User: What surface does this minibinder cover on its target, the archaeal DNA-directed RNA polymerase subunit Rpo11?

Target: MSTQMKVRVLEKGRNLLKLEIENIDPIIFHMMNHHMENEPNVEISGYQIVHPMSNKYVYIIRVRRGTPKKYMIEALEKILKDLKEFKEELMSKVSR

Starting binder: MSEIKKLIDKVLDSENPEEVVVEEFKKESGSEDVEIDFDKGEVSPEVLELGGVLLALAILTVFFLKGKLSAETFEDRLESLEELRDVFIEEN

Predicted structure:
Amino acid sequence: MSTQMKVRVLEKGRNLLKLEIENIDPIIFHMMNHHMENEPNVEISGYQIVHPMSNKYVYIIRVRRGTPKKYMIEALEKILKDLKEFKEELMSKVSR
Amino acid sequence: MSEIKKLIDKVLDSENPEEVVVEEFKKESGSEDVEIDFDKGEVSPEVLELGGVLLALAILTVFFLKGKLSAETFEDRLESLEELRDVFIEEN
Repeated sequence: MSTQMKVRVLEKGRNLLKLEIENIDPIIFHMMNHHMENEPNVEISGYQIVHPMSNKYVYIIRVRRGTPKKYMIEALEKILKDLKEFKEELMSKVSR
Repeated sequence: MSEIKKLIDKVLDSENPEEVVVEEFKKESGSEDVEIDFDKGEVSPEVLELGGVLLALAILTVFFLKGKLSAETFEDRLESLEELRDVFIEEN
């Protein structure tokens, strides 16, 4: 409840996006990187912790073609779909 | 679609769900070293980096079974993810 996610754009270019993200579960970054590894136009996708005590991360994506924005939206929509399906399957089986 | 359902079934039907997750990690990573604390609901970043998305979901399933992940916490994660997506949509 008191740990709300915060996002700042640190750098934005035609082919590059660099974000500072605070209070996010690192499993989300893992799912994003896994998605991006399957995208041939994504040259770089990665994150690193900046402040261990503040749960603050920097995420970087660079692409050969298209825009980082498009790939980020596609990845996040896929992750949301998978996590919602996971939640529904898990809840239906546990609640019985 | 069916891969997630199969994963949840495999974990929930097992007499030892933790062992199922550990064995999947060893298969995917080739590593014998597993740094997952099911009792605390903690997993090292190295395990997440070596595993795939299905392994991450299997870990979450076991965390949920042991009471280390609640439905409320999971909803908070979904909301955070939607907020992150909205940053890109509202950029224009």

Model: It covers a largely helical face, following the target's long helix from Lys69 to Val94 and reaching the helix around Ile27 and nearby strands. Hydrophobic side chains fill the middle, with charged ones along the edges. No design here has been made or assayed, so all structures and outcomes are computed.

User: What does E83L do?

Model: Binder Glu83, in helix 5, only grazes target Gln4. The change is predicted to be tolerated, with no clear gain. Leucine finds no lasting partner, which may be why it matters so little. The starting design remains the incumbent, the best so far and the basis for the next mutant.

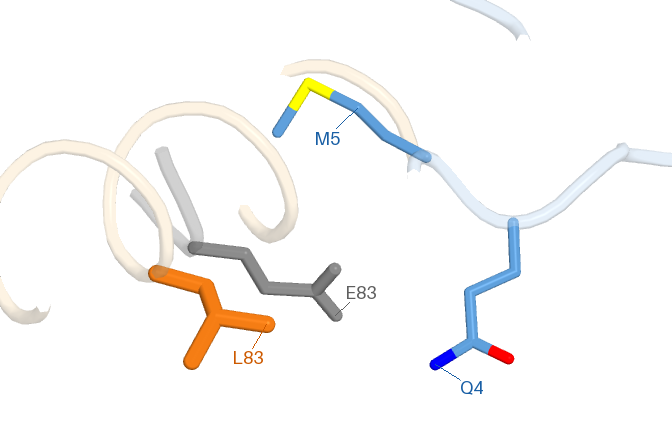
E83L is shown near target Gln4 and Met5, with the old side chain gray, the new one orange and target residues blue. The close-ups each come from a single predicted structure, whose polar contacts are dashed; only those that persist from model to model count as bonds in the text.

User: What about F74L with E75Q?

Model: In helix 5, Phe74 rests against target Leu83, Phe86 and Lys87, while Glu75 forms a salt bridge with that lysine. The pair is predicted to improve binding and is carried forward. Leu74 keeps Phe86 and Lys87, and Gln75 hydrogen-bonds to Lys87 and lies against it. The smaller leucine may fit more easily, but neither change can be credited alone.

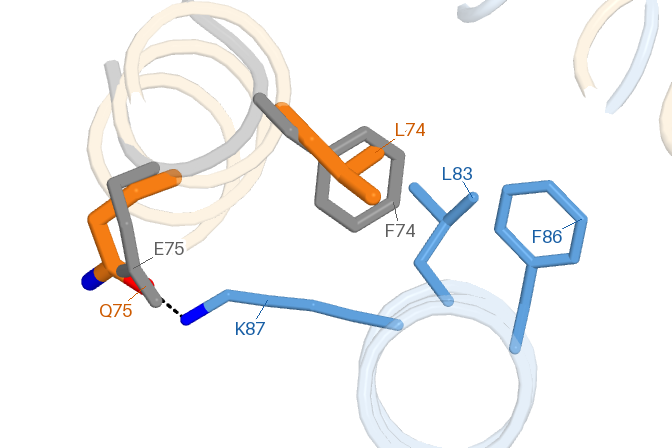
F74L and E75Q appear beside target Leu83, Phe86 and Lys87.

User: And F88Y?

Model: Phe88, in the binder's tail loop, nestles among target Leu17, Leu19, Lys69, Met72, Ile73 and Leu76. Computed binding goes up, making this mutant the incumbent. Tyr88 touches target Val7 instead, while binder Ile89 gains Lys69 and Met72, and binder Glu90 makes a backbone hydrogen bond to Lys69. The benefit may come from the rearranged tail, despite a lost salt bridge to target Lys12.

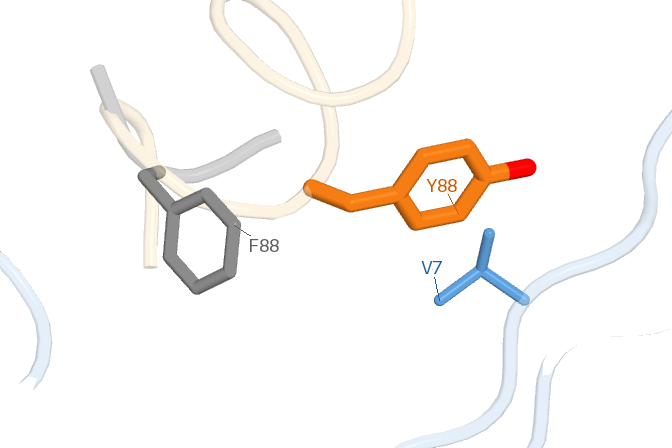
F88Y is shown with target Val7, the old binder overlaid on the new pose.

User: How do T61V, L84F and I89F fare?

Model: Thr61 in helix 4 brushes target Phe86 and Leu90. Leu84 in helix 5 meets target Met5, Val7 and Leu76, and Ile89 meets target Lys69, Met72 and Ile73. The set is computed to be unfavorable. Val61 settles against Phe86, and both phenylalanines reach further onto the target's strands, so the contacts do not readily explain the decline.

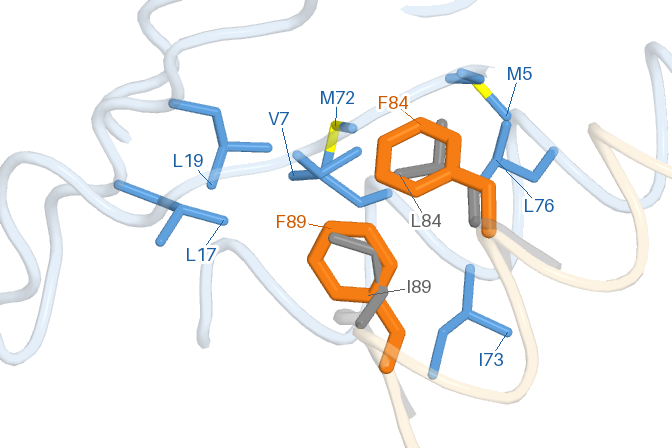
I89F and L84F are drawn with target Met5, Val7, Leu17, Leu19, Met72, Ile73 and Leu76.

User: What happens with R85L?

Model: Arg85, in helix 5, lies along target Leu76 and Leu80. Replacing it is predicted to impair binding severely, and no reliable bound arrangement emerges. Although those neighbors are hydrophobic, the site may need arginine's long reach and charged tip, perhaps because target Glu77 is close.

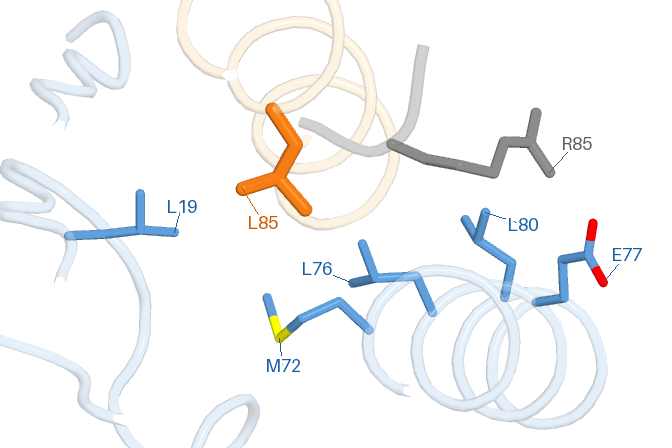
R85L is overlaid on the earlier pose, near target Leu76, Glu77 and Leu80.

User: And A71L, Q75H and R85W together?

Model: Along helix 5, Ala71 touches target Met91, Gln75 now only skims target Lys87, and Arg85 meets the same two leucines. Computed binding goes down sharply, and the mutant cannot be placed with confidence. Losing Arg85 is a plausible cause, given R85L, though the other changes may contribute.

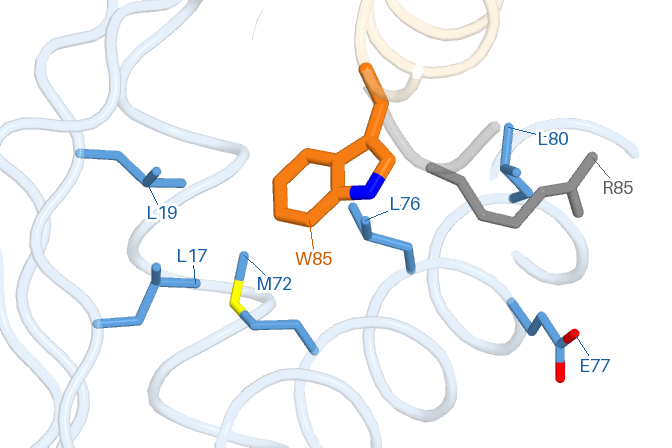
R85W is superimposed on the earlier pose, near target Leu76, Glu77 and Leu80.

User: What about L48F with Y88R?

Model: Leu48 in helix 3 sits against target Ile27 and His30, and Tyr88 against target Val7. This mutant is predicted to be damaging. Phe48 trades His30 for target Met31, while Arg88 leaves Val7 and hardly reaches target Lys69. A positive charge may suit that lysine's neighborhood poorly, but the two effects cannot be separated.

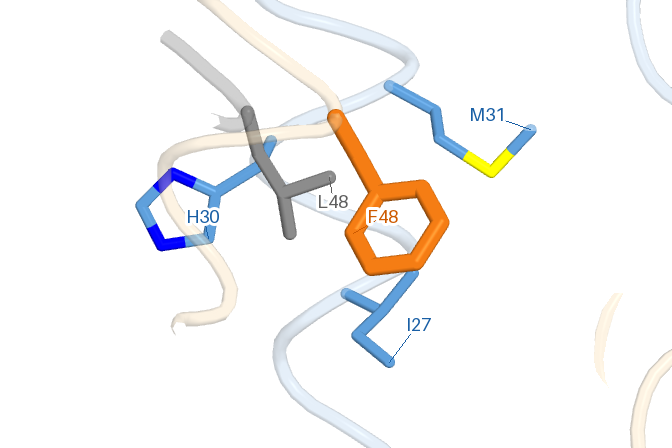
L48F appears with target Ile27, His30 and Met31, the old binder overlaid on the new pose.

User: What do L74Y and N92Q do?

Model: Leu74 contacts target Phe86 and Lys87, and the terminal Asn92 has a backbone hydrogen bond to target Lys12. Computed binding goes down. Gln92 keeps that bond, and Tyr74 adds packing and a hydrogen bond to the backbone of target Leu83. These contacts offer no explanation, though the earlier F74L mutant also hints that leucine fits better than a ring.

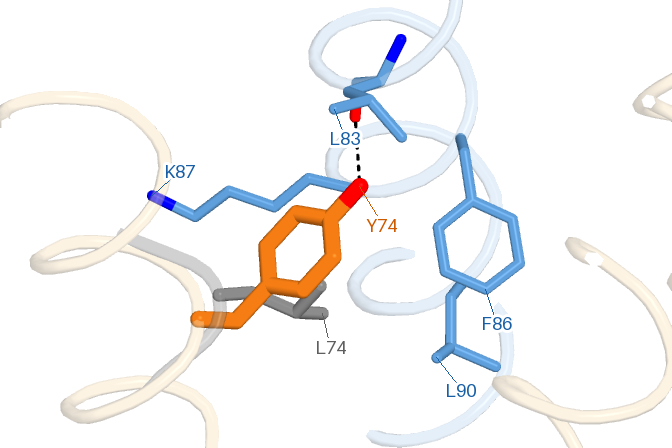
L74Y is shown among target Leu83, Phe86, Lys87 and Leu90.

User: And L48A?

Model: Binder Leu48 covers target Ile27 and His30. Shortening it is predicted to impair binding. Ala48 offers only a backbone hydrogen bond to His30, which suggests that leucine's hydrophobic packing matters here.

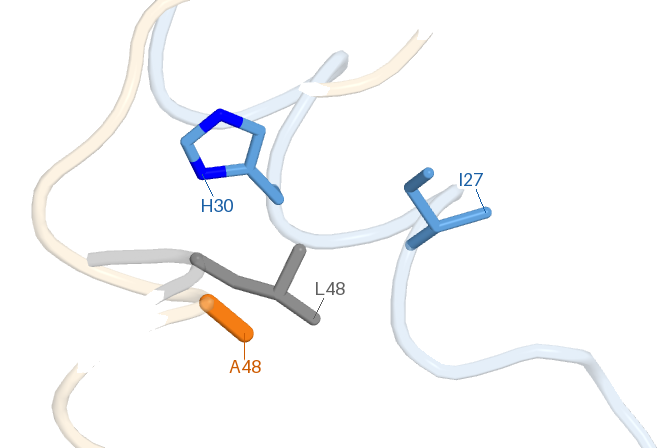
L48A is drawn beside target Ile27 and His30.

User: How about Q75D, S80I and L84I?

Model: In helix 5, Gln75 skims target Lys87, Ser80 touches target Met5, and Leu84 meets target Met5, Val7 and Leu76. The combination is computed to be strongly unfavorable. Asp75 forms a salt bridge with Lys87, Ile80 shifts to target Asn23, and Ile84 exchanges Met5 for target Ile21. Aspartate and branched isoleucine might distort the helix or its seating, but no single cause is isolated.

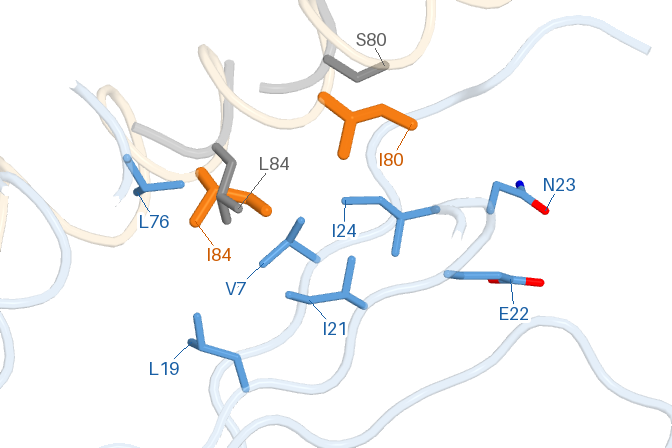
L84I and S80I appear near target Val7, Ile21, Asn23 and Leu76.

User: What does I4V do?

Model: Ile4, in helix 1, leans on target Asp82, Glu85 and Phe86. The change is predicted to be damaging. Val4 retains only Phe86, probably because it is one carbon too short to span the patch.

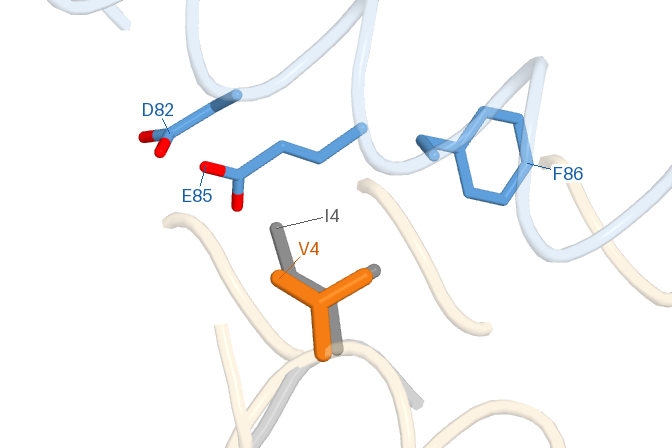
I4V is shown with target Asp82, Glu85 and Phe86.

User: And K5R, Q75E and R85M?

Model: Lys5 in helix 1 touches target Glu89, close to the like charge of target Lys93. Gln75 skims target Lys87, and Arg85 lies on target Leu76 and Leu80. Computed binding goes down steeply. Arg5 and Glu75 form salt bridges with Glu89 and Lys87 respectively, while Met85 contacts target Leu76 and Glu77. The new bridges may be outweighed by the loss of Arg85.

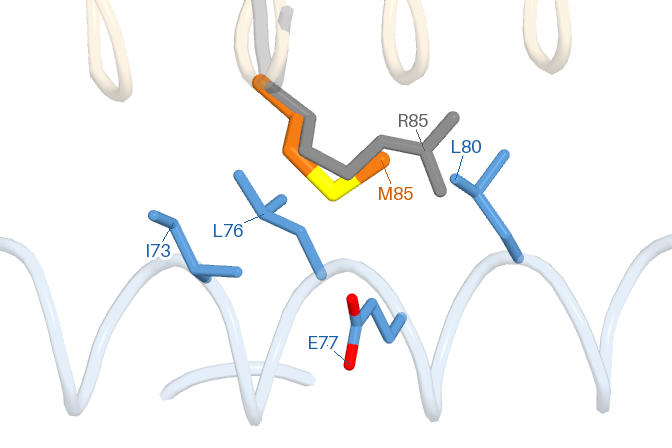
R85M is drawn with target Ile73, Leu76, Glu77 and Leu80.

User: What about I4V, K5I and I89D?

Model: Ile4 spans target Asp82, Glu85 and Phe86, Lys5 touches target Glu89, and Ile89 meets target Lys69, Met72 and Ile73. The mutant is predicted to be highly damaging, and its placement is too uncertain to give contacts. I4V is already unfavorable alone, and putting aspartate against a partly hydrophobic patch may add to the cost.

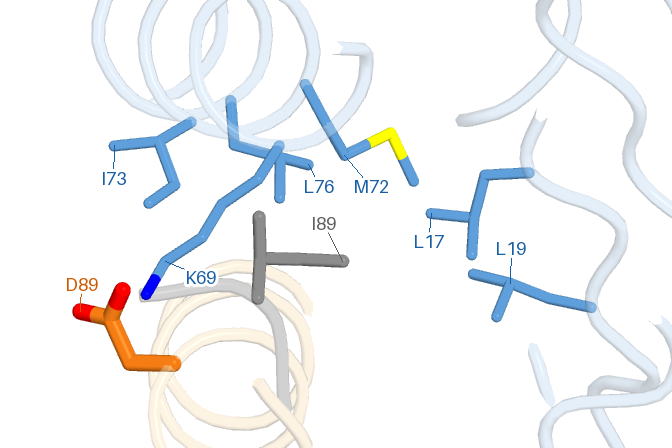
I89D is shown near target Lys69, Met72, Ile73 and Leu76.

User: How do A71L and S80A fare?

Model: Ala71 touches target Met91, and Ser80 touches target Met5. Computed binding is essentially unchanged, so the incumbent stays. Ala80 keeps Met5 and Leu71 adds target Leu90, but binder Phe64 loses Met91, so gain and loss may cancel.

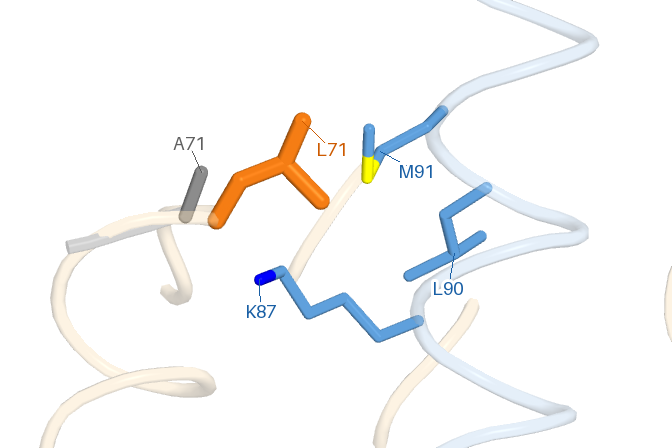
A71L appears beside target Lys87, Leu90 and Met91.

User: And I8V, Q75E and Y88F?

Model: Ile8 in helix 1 rests on target Phe86, Glu89 and Leu90, Gln75 skims target Lys87, and Tyr88 touches target Val7. Together the changes are predicted to impair binding. Val8 keeps the same partners, Glu75 restores its salt bridge, and Phe88 returns to its hydrophobic pocket. Undoing the favorable F88Y probably accounts for some of the decline.

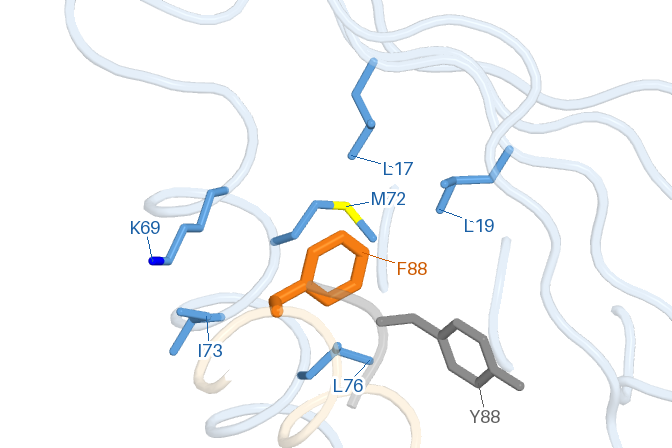
Y88F is shown with target Leu17, Leu19, Lys69, Met72, Ile73 and Leu76, the old binder overlaid on the new pose.

User: What about K5S, R77L and E83I?

Model: Lys5 touches target Glu89 near Lys93. In helix 5, Arg77 forms a salt bridge with target Asp25, and Glu83 now rests on target Met5. This mutant is predicted to be advantageous and becomes the incumbent. Ser5 hydrogen-bonds to Glu89 and Lys93, Leu77 tucks against target Ile27, Ile28 and Leu83, and Ile83 keeps Met5. Relief of charge repulsion and added hydrophobic burial are both plausible reasons, though neither is isolated.

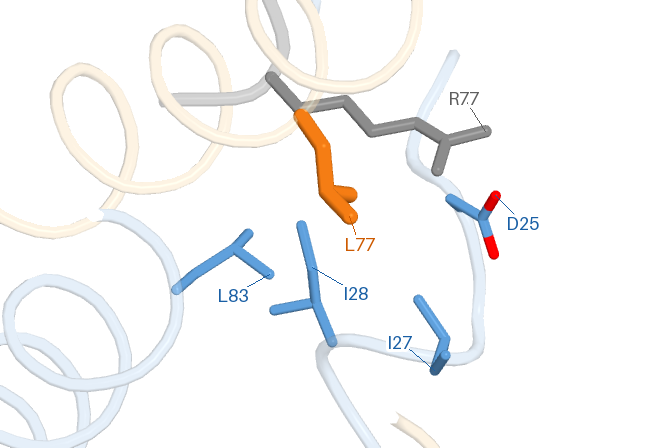
R77L is drawn with target Asp25, Ile27, Ile28 and Leu83.

User: Which design is best overall?

Model: The incumbent carrying K5S, F74L, E75Q, R77L, E83I and F88Y is predicted to improve binding greatly over the start, and its interface is modelled with confidence.

Final binder: MSEISKLIDKVLDSENPEEVVVEEFKKESGSEDVEIDFDKGEVSPEVLELGGVLLALAILTVFFLKGKLSAETLQDLLESLEILRDVYIEEN

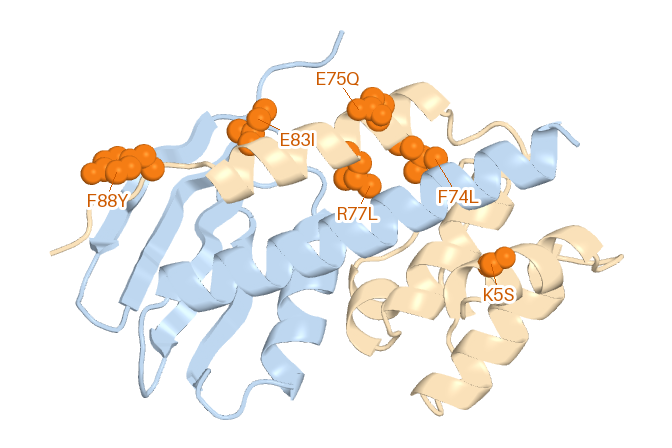
The final complex shows the target in pale blue and the binder in pale orange, with side chains that differ from the start as orange spheres.

User: So what does this target want from a binder?

Model: The predictions favor a continuous hydrophobic center. Binder Ile4, Ile8, Leu57, Leu60 and Leu74 surround target Phe86, and binder Phe64 covers target Leu90, Met91 and Val94. Binder Leu48, Leu77 and Leu81 cover the patch at target Ile27 and Ile28, while binder Leu78 and Leu84 extend the packing along the long helix.

At the edges, they favor keeping binder Arg85, since every mutant lacking it fares far worse. Neutral polar residues at binder positions 5 and 75 also appear suitable, though that evidence comes from combined changes. Binder Asp9 and Glu82 retain salt bridges to target Lys93 and Lys84. Tyrosine is preferred to phenylalanine at binder position 88, possibly through the shape of the tail, as it has no steady target contact in the final model.

The predictions argue against shortening binder Ile4 or Leu48 and, less directly, against aromatic rings at binder positions 48, 74, 84 and 89 or charges at 88 and 89. An extra salt bridge or broader contact is not enough reason to expect better binding.